# Side-chain choices in a minibinder against a bacterial DUF1667 protein

The target is a bacterial DUF1667 domain-containing protein: MRKEITCIGCPMGCRMTAEVEDGKILSVEGYSCNVGKKYAQEELTVPKRMVTSLVHVRGSSRPLPVRTSAPIEKSKIFDCLREIRACEITPPVKIGDVIISRVCGTQADIVATREVF

The starting design is a 78-residue minibinder: SDYELSKKYVKEIKELLKELYKKYSDKIIDKVIKMFAKVVKYQPRSLKVNLIEMVGEYLWLNGEFEKLLKLEIIMVLY

Folding the sequences together gives this model.
């Protein structure tokens, strides 16, 4: 499987293409320096996971189910769950509404998977 | 098969939850969490959401937030 990555490790902003099989990087092309090569290897091998959880609902003893909009780094999962548990939503909420934008400083949001009125 | 075994465990989890709604039991909760870990590997994302809703809501309503955290971590591992 081929993946495209833009390096942010230097001002060059090199576009790179990586070949990945079975979670292993077979090759990386398009880098101009070792910084870009290292960036691609770390980005492609950092374990990421979708998070599914429950959030407080104001005025209700029942929680609202939520999930991340994209996988987040495995190292950030506990912080993500902490942020979700500290959050309280106020109805109405529709499926897909963003509950927490850019959770734990990631590019992922926390979004509702059920509605509540 | 692993799929058929998974269906058996999901059915059993549902029955144990019925028992838990009749009477709280730490032993049954622990059994549910162990069985949940066995089935989550083979479940699609939508079923994982349904499982957290069923088991997680019970734990939430009974103030079992430490066990809820364990359940949430199990969901992430698989």
């Amino acid at each position: 499987m081929r993946k495209e990555i833009t390096c942010i490790g230097c001002p060059m902003g090199c576009r790179m293409t990586a070949e990945v099989e079975d979670g292993k990087i077979l090759s990386v092309e398009g880098y101009s320096c070792n910084v870009g090569k290292k960036y691609a290897q770390e980005e492609l091998t950092v374990p990421k996971r979708m998070v599914t959880s429950l959030v407080h609902v104001r005025g209700s003893s029942r929680p609202l189910p939520v999930r991340t909009s994209a996988p987040i780094e495995k190292s950030k999962i506990f912080d993500c769950l902490r942020e979700i548990r500290a959050c309280e939503i106020t109805p109405p909420v529709k499926i897909g509404d963003v509950i927490i934008s850019r959770v734990c400083g990631t590019q992922a949001d926390i979004v509702a998977t059920r509605e509540v009125f | 098969s692993d799929y058929e075994l998974s269906k058996k465990y999901v059915k059993e989890i549902k029955e144990l939850l019925k028992e838990l709604y009749k009477k709280y039991s730490d032993k049954i909760i622990d059994k549910v969490i162990k069985m949940f870990a066995k089935v989550v590997k083979y479940q699609p994302r939508s079923l994982k959401v349904n499982l957290i809703e069923m088991v997680g809501e019970y734990l939430w309503l009974n103030g079992e937030f430490e066990k809820l955290l364990k359940l949430e971590i199990i969901m992430v591992l698989y």

The site centres on a target strand running from Thr52 to His56. On one side, a helix presents the nonpolar Ile77, Phe78 and Leu81, along with Arg85. On the other lie Ser61, Arg62, Pro63, Pro65 and Arg114. The binder meets this mixture of hydrophobic surface and positive charge with its third and fourth helices.

Every structure and effect described here is a prediction, and none comes from measurement. Each round compares one mutation with the parent sequence, meaning the best design up to that point.

## Helix 4 and the target strand

Round 1 introduces M75W, which scores about level with the parent sequence and is not kept. Binder Met75 rests against target Thr52, and tryptophan preserves this contact while adding a hydrogen bond to the same residue. Meanwhile, target Arg114 loses its hydrogen bond with binder Asn50 and its packing with binder Glu53, so gains and losses may cancel.

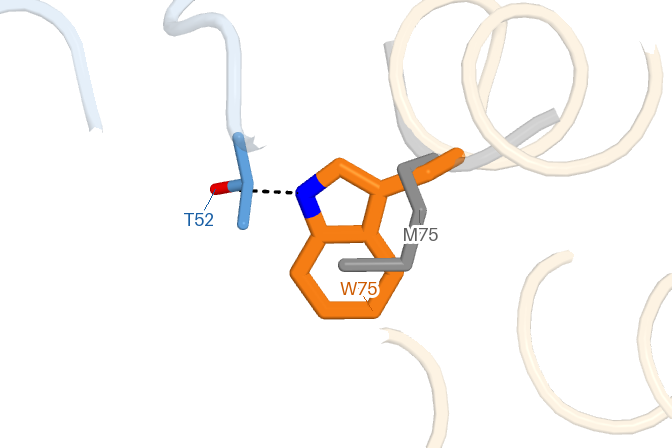
M75W beside target Thr52, with the old side chain in gray, the new one in orange and the target in blue. Here and below, any dashes link polar atoms that lie close in one sampled model; the text goes by what most predictions agree on, which may be fewer bonds.

In round 2, E72M is predicted to weaken binding greatly. Binder Glu72 lies against target Ser53 and Leu81, forming a hydrogen bond with the serine and a salt bridge with target Arg85. Methionine retains the packing and reaches target Leu54, but forms neither polar interaction. Extra hydrophobic contact appears to be a poor exchange for the carboxylate.

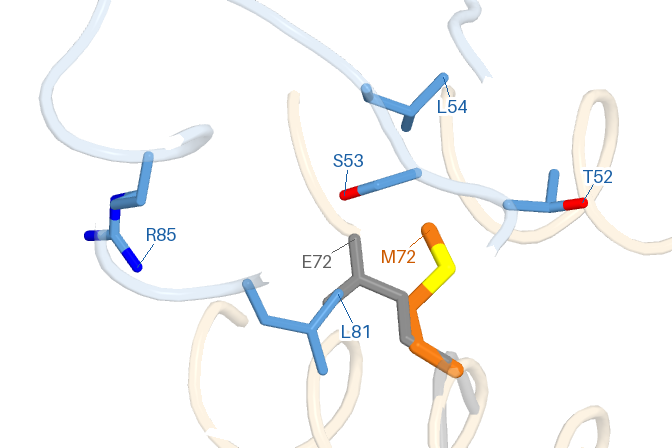
E72M with target Ser53, Leu54, Leu81 and Arg85.

With E72F, in round 3, the modelled interface deteriorates sharply. The aromatic ring touches target Ser53, Leu54 and Leu81, just as methionine does. It too lacks the hydrogen bond and salt bridge, and its greater bulk does not seem to compensate.

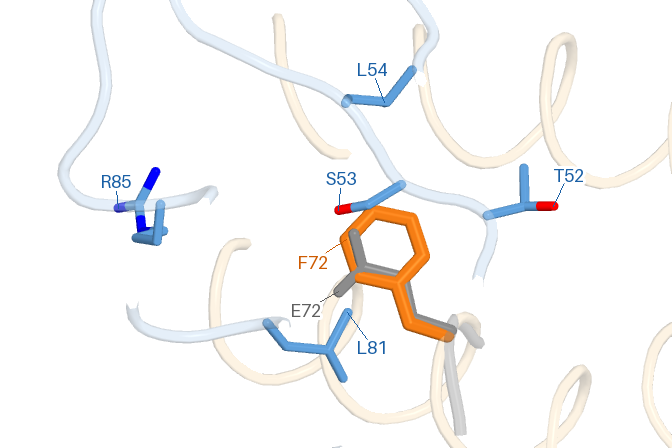
E72F among target Ser53, Leu54, Leu81 and Arg85.

## The surface around target Leu54 and Arg85

Round 4 tests W60A, which scores far below the parent sequence. From helix 3, binder Trp60 spreads across target Leu54, Val55, His56, Pro63 and Arg85, and forms a hydrogen bond with the backbone of target Ser61. Alanine reaches only Pro63. New contacts elsewhere, including a hydrogen bond from binder Arg45 to target Thr52, apparently cannot replace the broad indole ring.

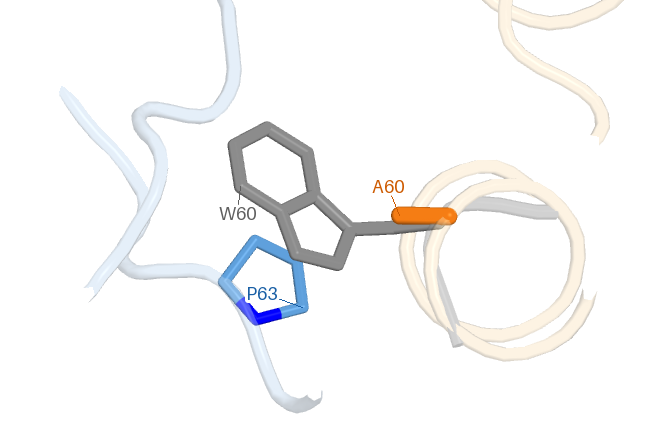
W60A near target Pro63, with the old binder laid onto the new pose.

E72R, in round 5, is expected to reduce affinity severely. The variant cannot be placed reliably on the target, so its contacts are unknown. A plausible cause is charge reversal, which would put a positive side chain beside target Arg85, the former partner of the glutamate.

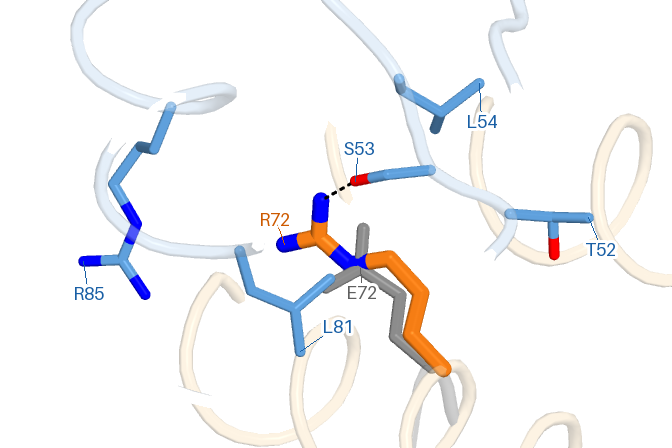
E72R with target Ser53, Leu81 and Arg85.

Round 6 makes W60K, and predicted binding weakens drastically. Again, no dependable bound arrangement emerges. Lysine is long but lacks the flat face of tryptophan, and its charge may be unwelcome near target Arg85.

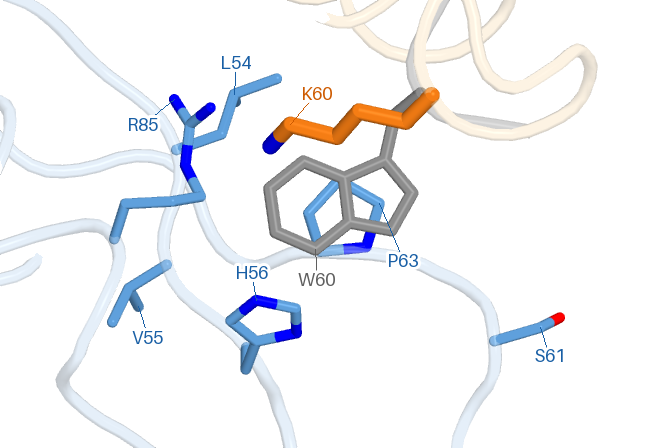
W60K laid onto the earlier design's pose, with target Leu54, Val55, His56, Ser61, Pro63 and Arg85.

The L68M variant of round 7 scores below the parent sequence. Both leucine and methionine contact target Leu54, but other interactions lapse, including those of binder Leu69 with target Leu81 and binder Asn50 with target Arg114. The branched, less flexible leucine may seat helix 4 more firmly.

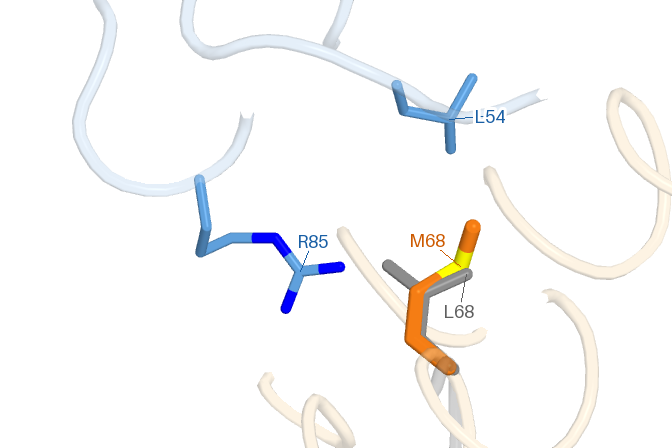
L68M beside target Leu54 and Arg85, with the old binder superimposed on the new pose.

In round 8, E72V causes a large deterioration of the modelled interface. Valine keeps only the contact with target Leu81. Short and nonpolar, it gives up the glutamate's links to target Ser53 and Arg85, which probably accounts for the decline.

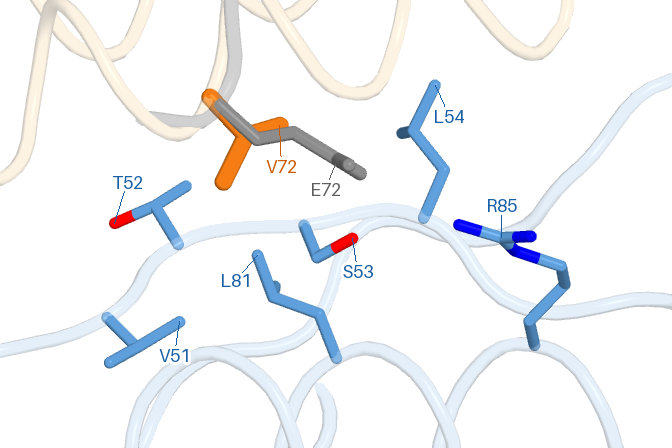
E72V facing target Val51 to Leu54, Leu81 and Arg85.

Round 9 brings E72D, which scores far below the parent sequence. Aspartate retains the hydrogen bond to target Ser53, the salt bridge to Arg85 and the contact with Leu81, but no longer packs against the serine. Binder Asn50, Ile52 and Glu53 also lose contacts. Because aspartate is one methylene shorter, reaching the same partners may compromise the fit elsewhere.

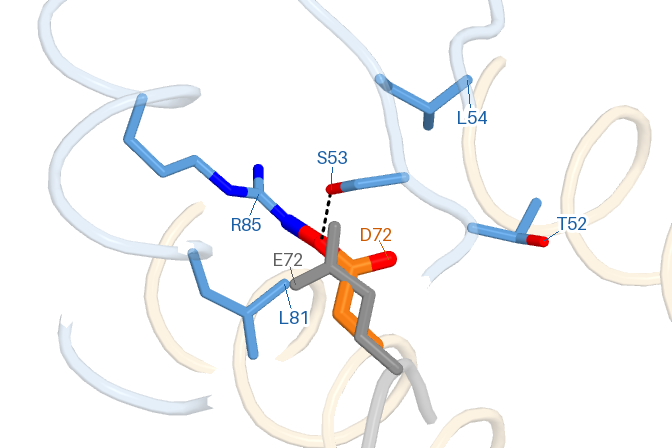
E72D with target Ser53, Leu81 and Arg85.

F65L, the mutation in round 10, is predicted to weaken binding. Binder Phe65 only grazes target Arg85, and leucine does the same. The contacts do not explain the difference.

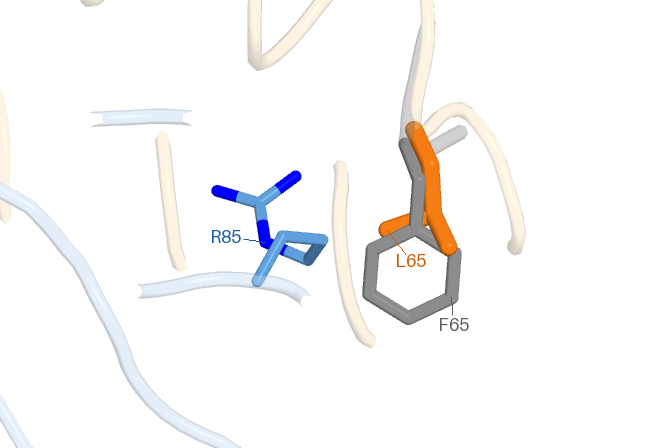
F65L near target Arg85, with the old binder laid onto the new pose.

For W60E, in round 11, affinity is expected to fall steeply. The modelled complex is too uncertain for contacts to be assigned. Since alanine, lysine and glutamate all fare badly here, the likely common cause is loss of the large aromatic surface, whatever charge replaces it.

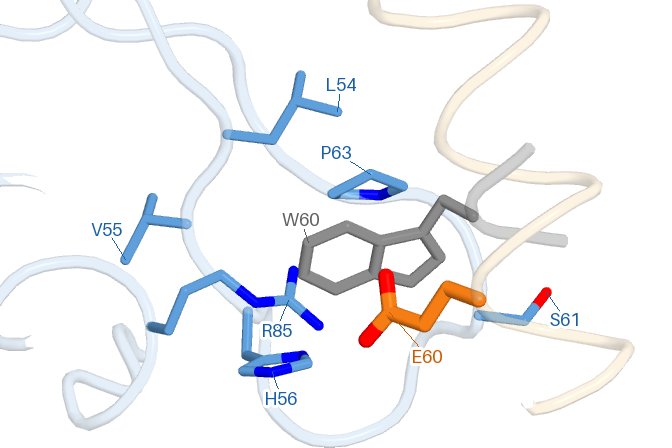
W60E with target Leu54, Val55, His56, Ser61, Pro63 and Arg85.

Round 12 introduces E72K, and the modelled interface deteriorates markedly. Lysine loses the glutamate's partners and merely brushes target Ile77. The binder shifts, so that its Glu66 pairs with target Arg85 and its Phe65 takes over from Leu68 against target Leu54. Repulsion between lysine and Arg85 could drive this rearrangement. The starting design remains the parent sequence.

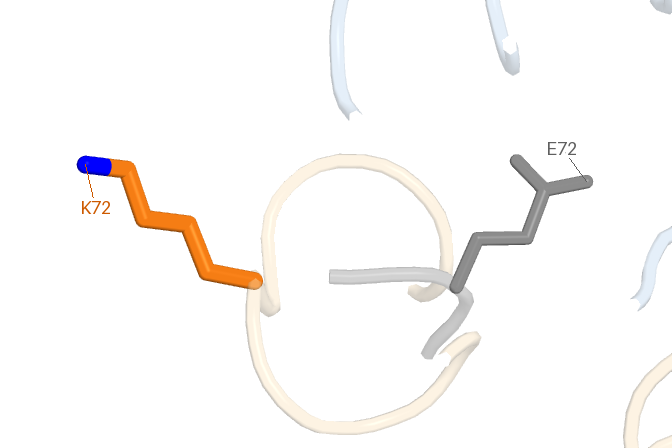
E72K with the old binder laid onto the new pose and no target residue near enough to draw.

## The ends of helices 3 and 4

In round 13, V76A is predicted to strengthen binding greatly, and the variant becomes the parent sequence. Binder Val76 touches target Arg49, Val51 and Ile77, with a backbone hydrogen bond to Arg49. Alanine keeps only the Ile77 contact.

Elsewhere, however, binder Leu69 gains target Phe78, binder Leu77 meets target Lys74, and binder Arg45 forms a hydrogen bond with target Thr52, while binder Asn50, Ile52 and Glu53 lose contacts. The smaller side chain may let helix 4 settle better against the target helix. Those same losses accompany E72D in round 9, so they are unlikely to explain that result on their own.

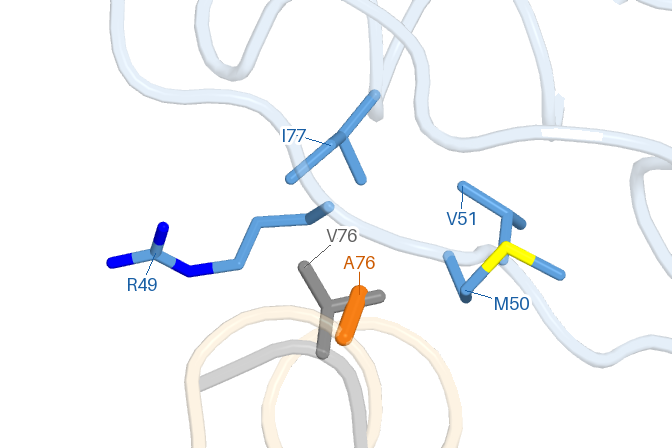
V76A with target Arg49, Met50, Val51 and Ile77.

Round 14 adds L47T, and the modelled interface improves, so the parent sequence now carries L47T/V76A. Neither leucine nor threonine at this helix 3 position makes lasting contact with the target. Binder Met75 gains packing against target Thr52 relative to the V76A design, but any link to the mutation is indirect and its mechanism is unclear.

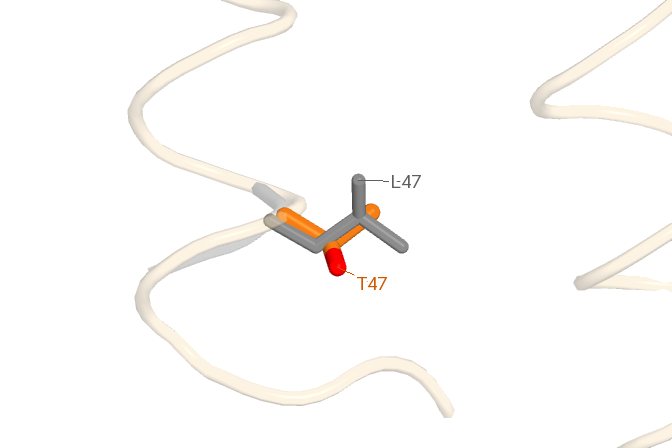
L47T, with no target residue close enough to be shown.

## The central strand and its flanking loops

Round 15 applies E72D to the updated parent sequence, where it is expected to reduce affinity greatly. Aspartate holds on to target Ser53 and Leu81 but loses the salt bridge with Arg85, and binder Met75 parts from target Thr52. In both backgrounds the shorter acid reproduces only part of what glutamate does, suggesting that reach matters alongside charge.

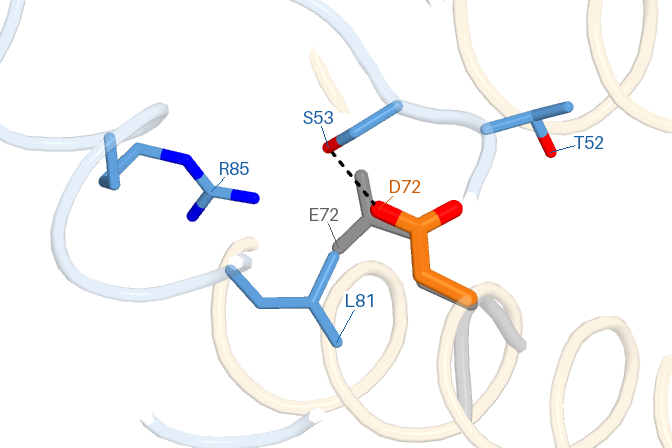
E72D with target Thr52, Ser53, Leu81 and Arg85, the old binder laid onto the new pose.

W60A returns in round 16 and scores below the parent sequence. Alanine again touches only target Pro63. This time binder Phe65 comes into contact with target His56 and Arg85, covering some of the vacated surface, which may be why the penalty is milder than in round 4.

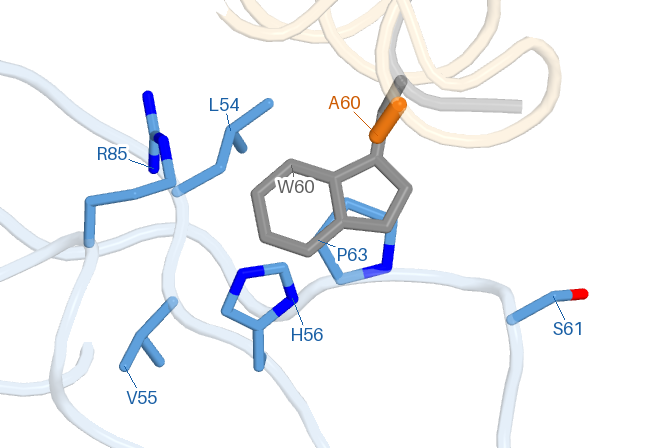
W60A with target Leu54, Val55, His56, Ser61, Pro63 and Arg85.

With G56V, in round 17, predicted binding becomes much weaker. Binder Gly56 scarcely reaches target Leu54, whereas valine presses against it. Contacts are then lost between binder Glu53, Leu61 and Met75 and target Pro65, Arg62 and Thr52, respectively. The added bulk probably acts as a wedge where helix 3 needs to approach closely.

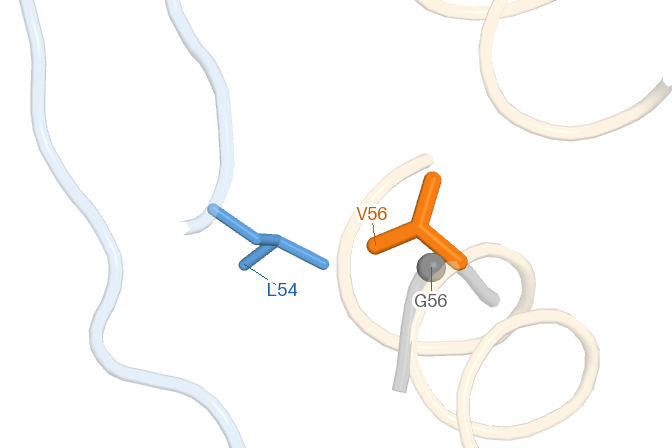
G56V beside target Leu54.

Round 18 tests E53Y, which leaves predicted binding essentially unchanged and is not carried forward. Binder Glu53 touches target Pro65 and forms a salt bridge with target Arg114. Tyrosine instead lies against target Thr52, Leu54 and Pro65, with hydrogen bonds to target Thr113 and the backbone of target Val66. These interactions seem to repay the lost ion pair without exceeding it.

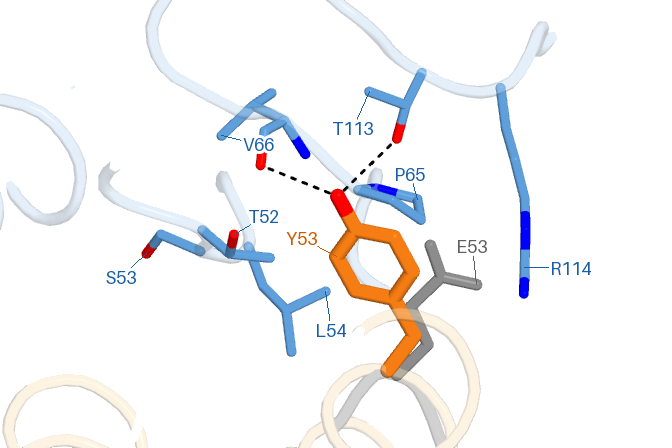
E53Y with target Thr52, Leu54, Pro65, Val66, Thr113 and Arg114.

## The interface as a whole

The best design is L47T/V76A, which scores far above the starting design and has a confidently predicted interface: SDYELSKKYVKEIKELLKELYKKYSDKIIDKVIKMFAKVVKYQPRSTKVNLIEMVGEYLWLNGEFEKLLKLEIIMALY

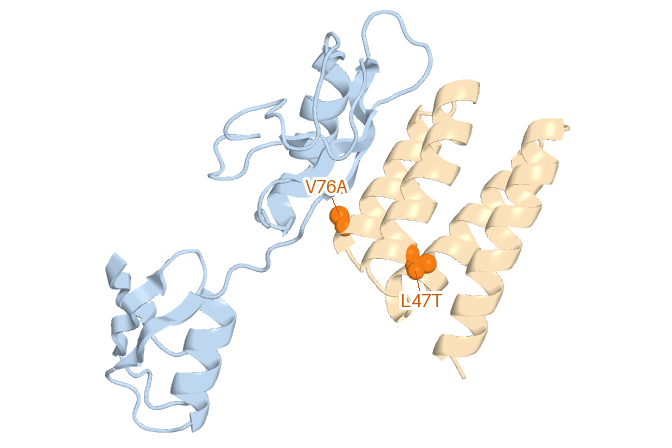
The whole final complex, with the target in pale blue, the binder in pale orange and binder Thr47 and Ala76 as orange spheres.

The predictions favor a binder anchored by Trp60 and Glu72. The tryptophan covers the target surface between Leu54, Pro63 and Arg85 and bonds to the Ser61 backbone. The glutamate has both the charge and the length to engage target Ser53 and Arg85 while resting on Leu81. Every replacement tried at either anchor scores lower, even aspartate for glutamate.

Around these anchors, the models prefer leucine to methionine at binder position 68, phenylalanine to leucine at 65 and, away from direct contact, threonine to leucine at 47. Binder Leu69 supplies hydrophobic contact with target Phe78 and Leu81, and binder Glu57 pairs with target Arg62, although neither is varied here. There is more freedom at binder position 53, which accepts glutamate or tyrosine, and at 75, which accepts methionine or tryptophan.

The predictions also favor small residues where the helices seem to need room: glycine at binder position 56 and alanine at 76. They argue against valine at either site, against a small or charged residue at 60, and against removing, shortening or reversing the charge of the acidic side chain at 72.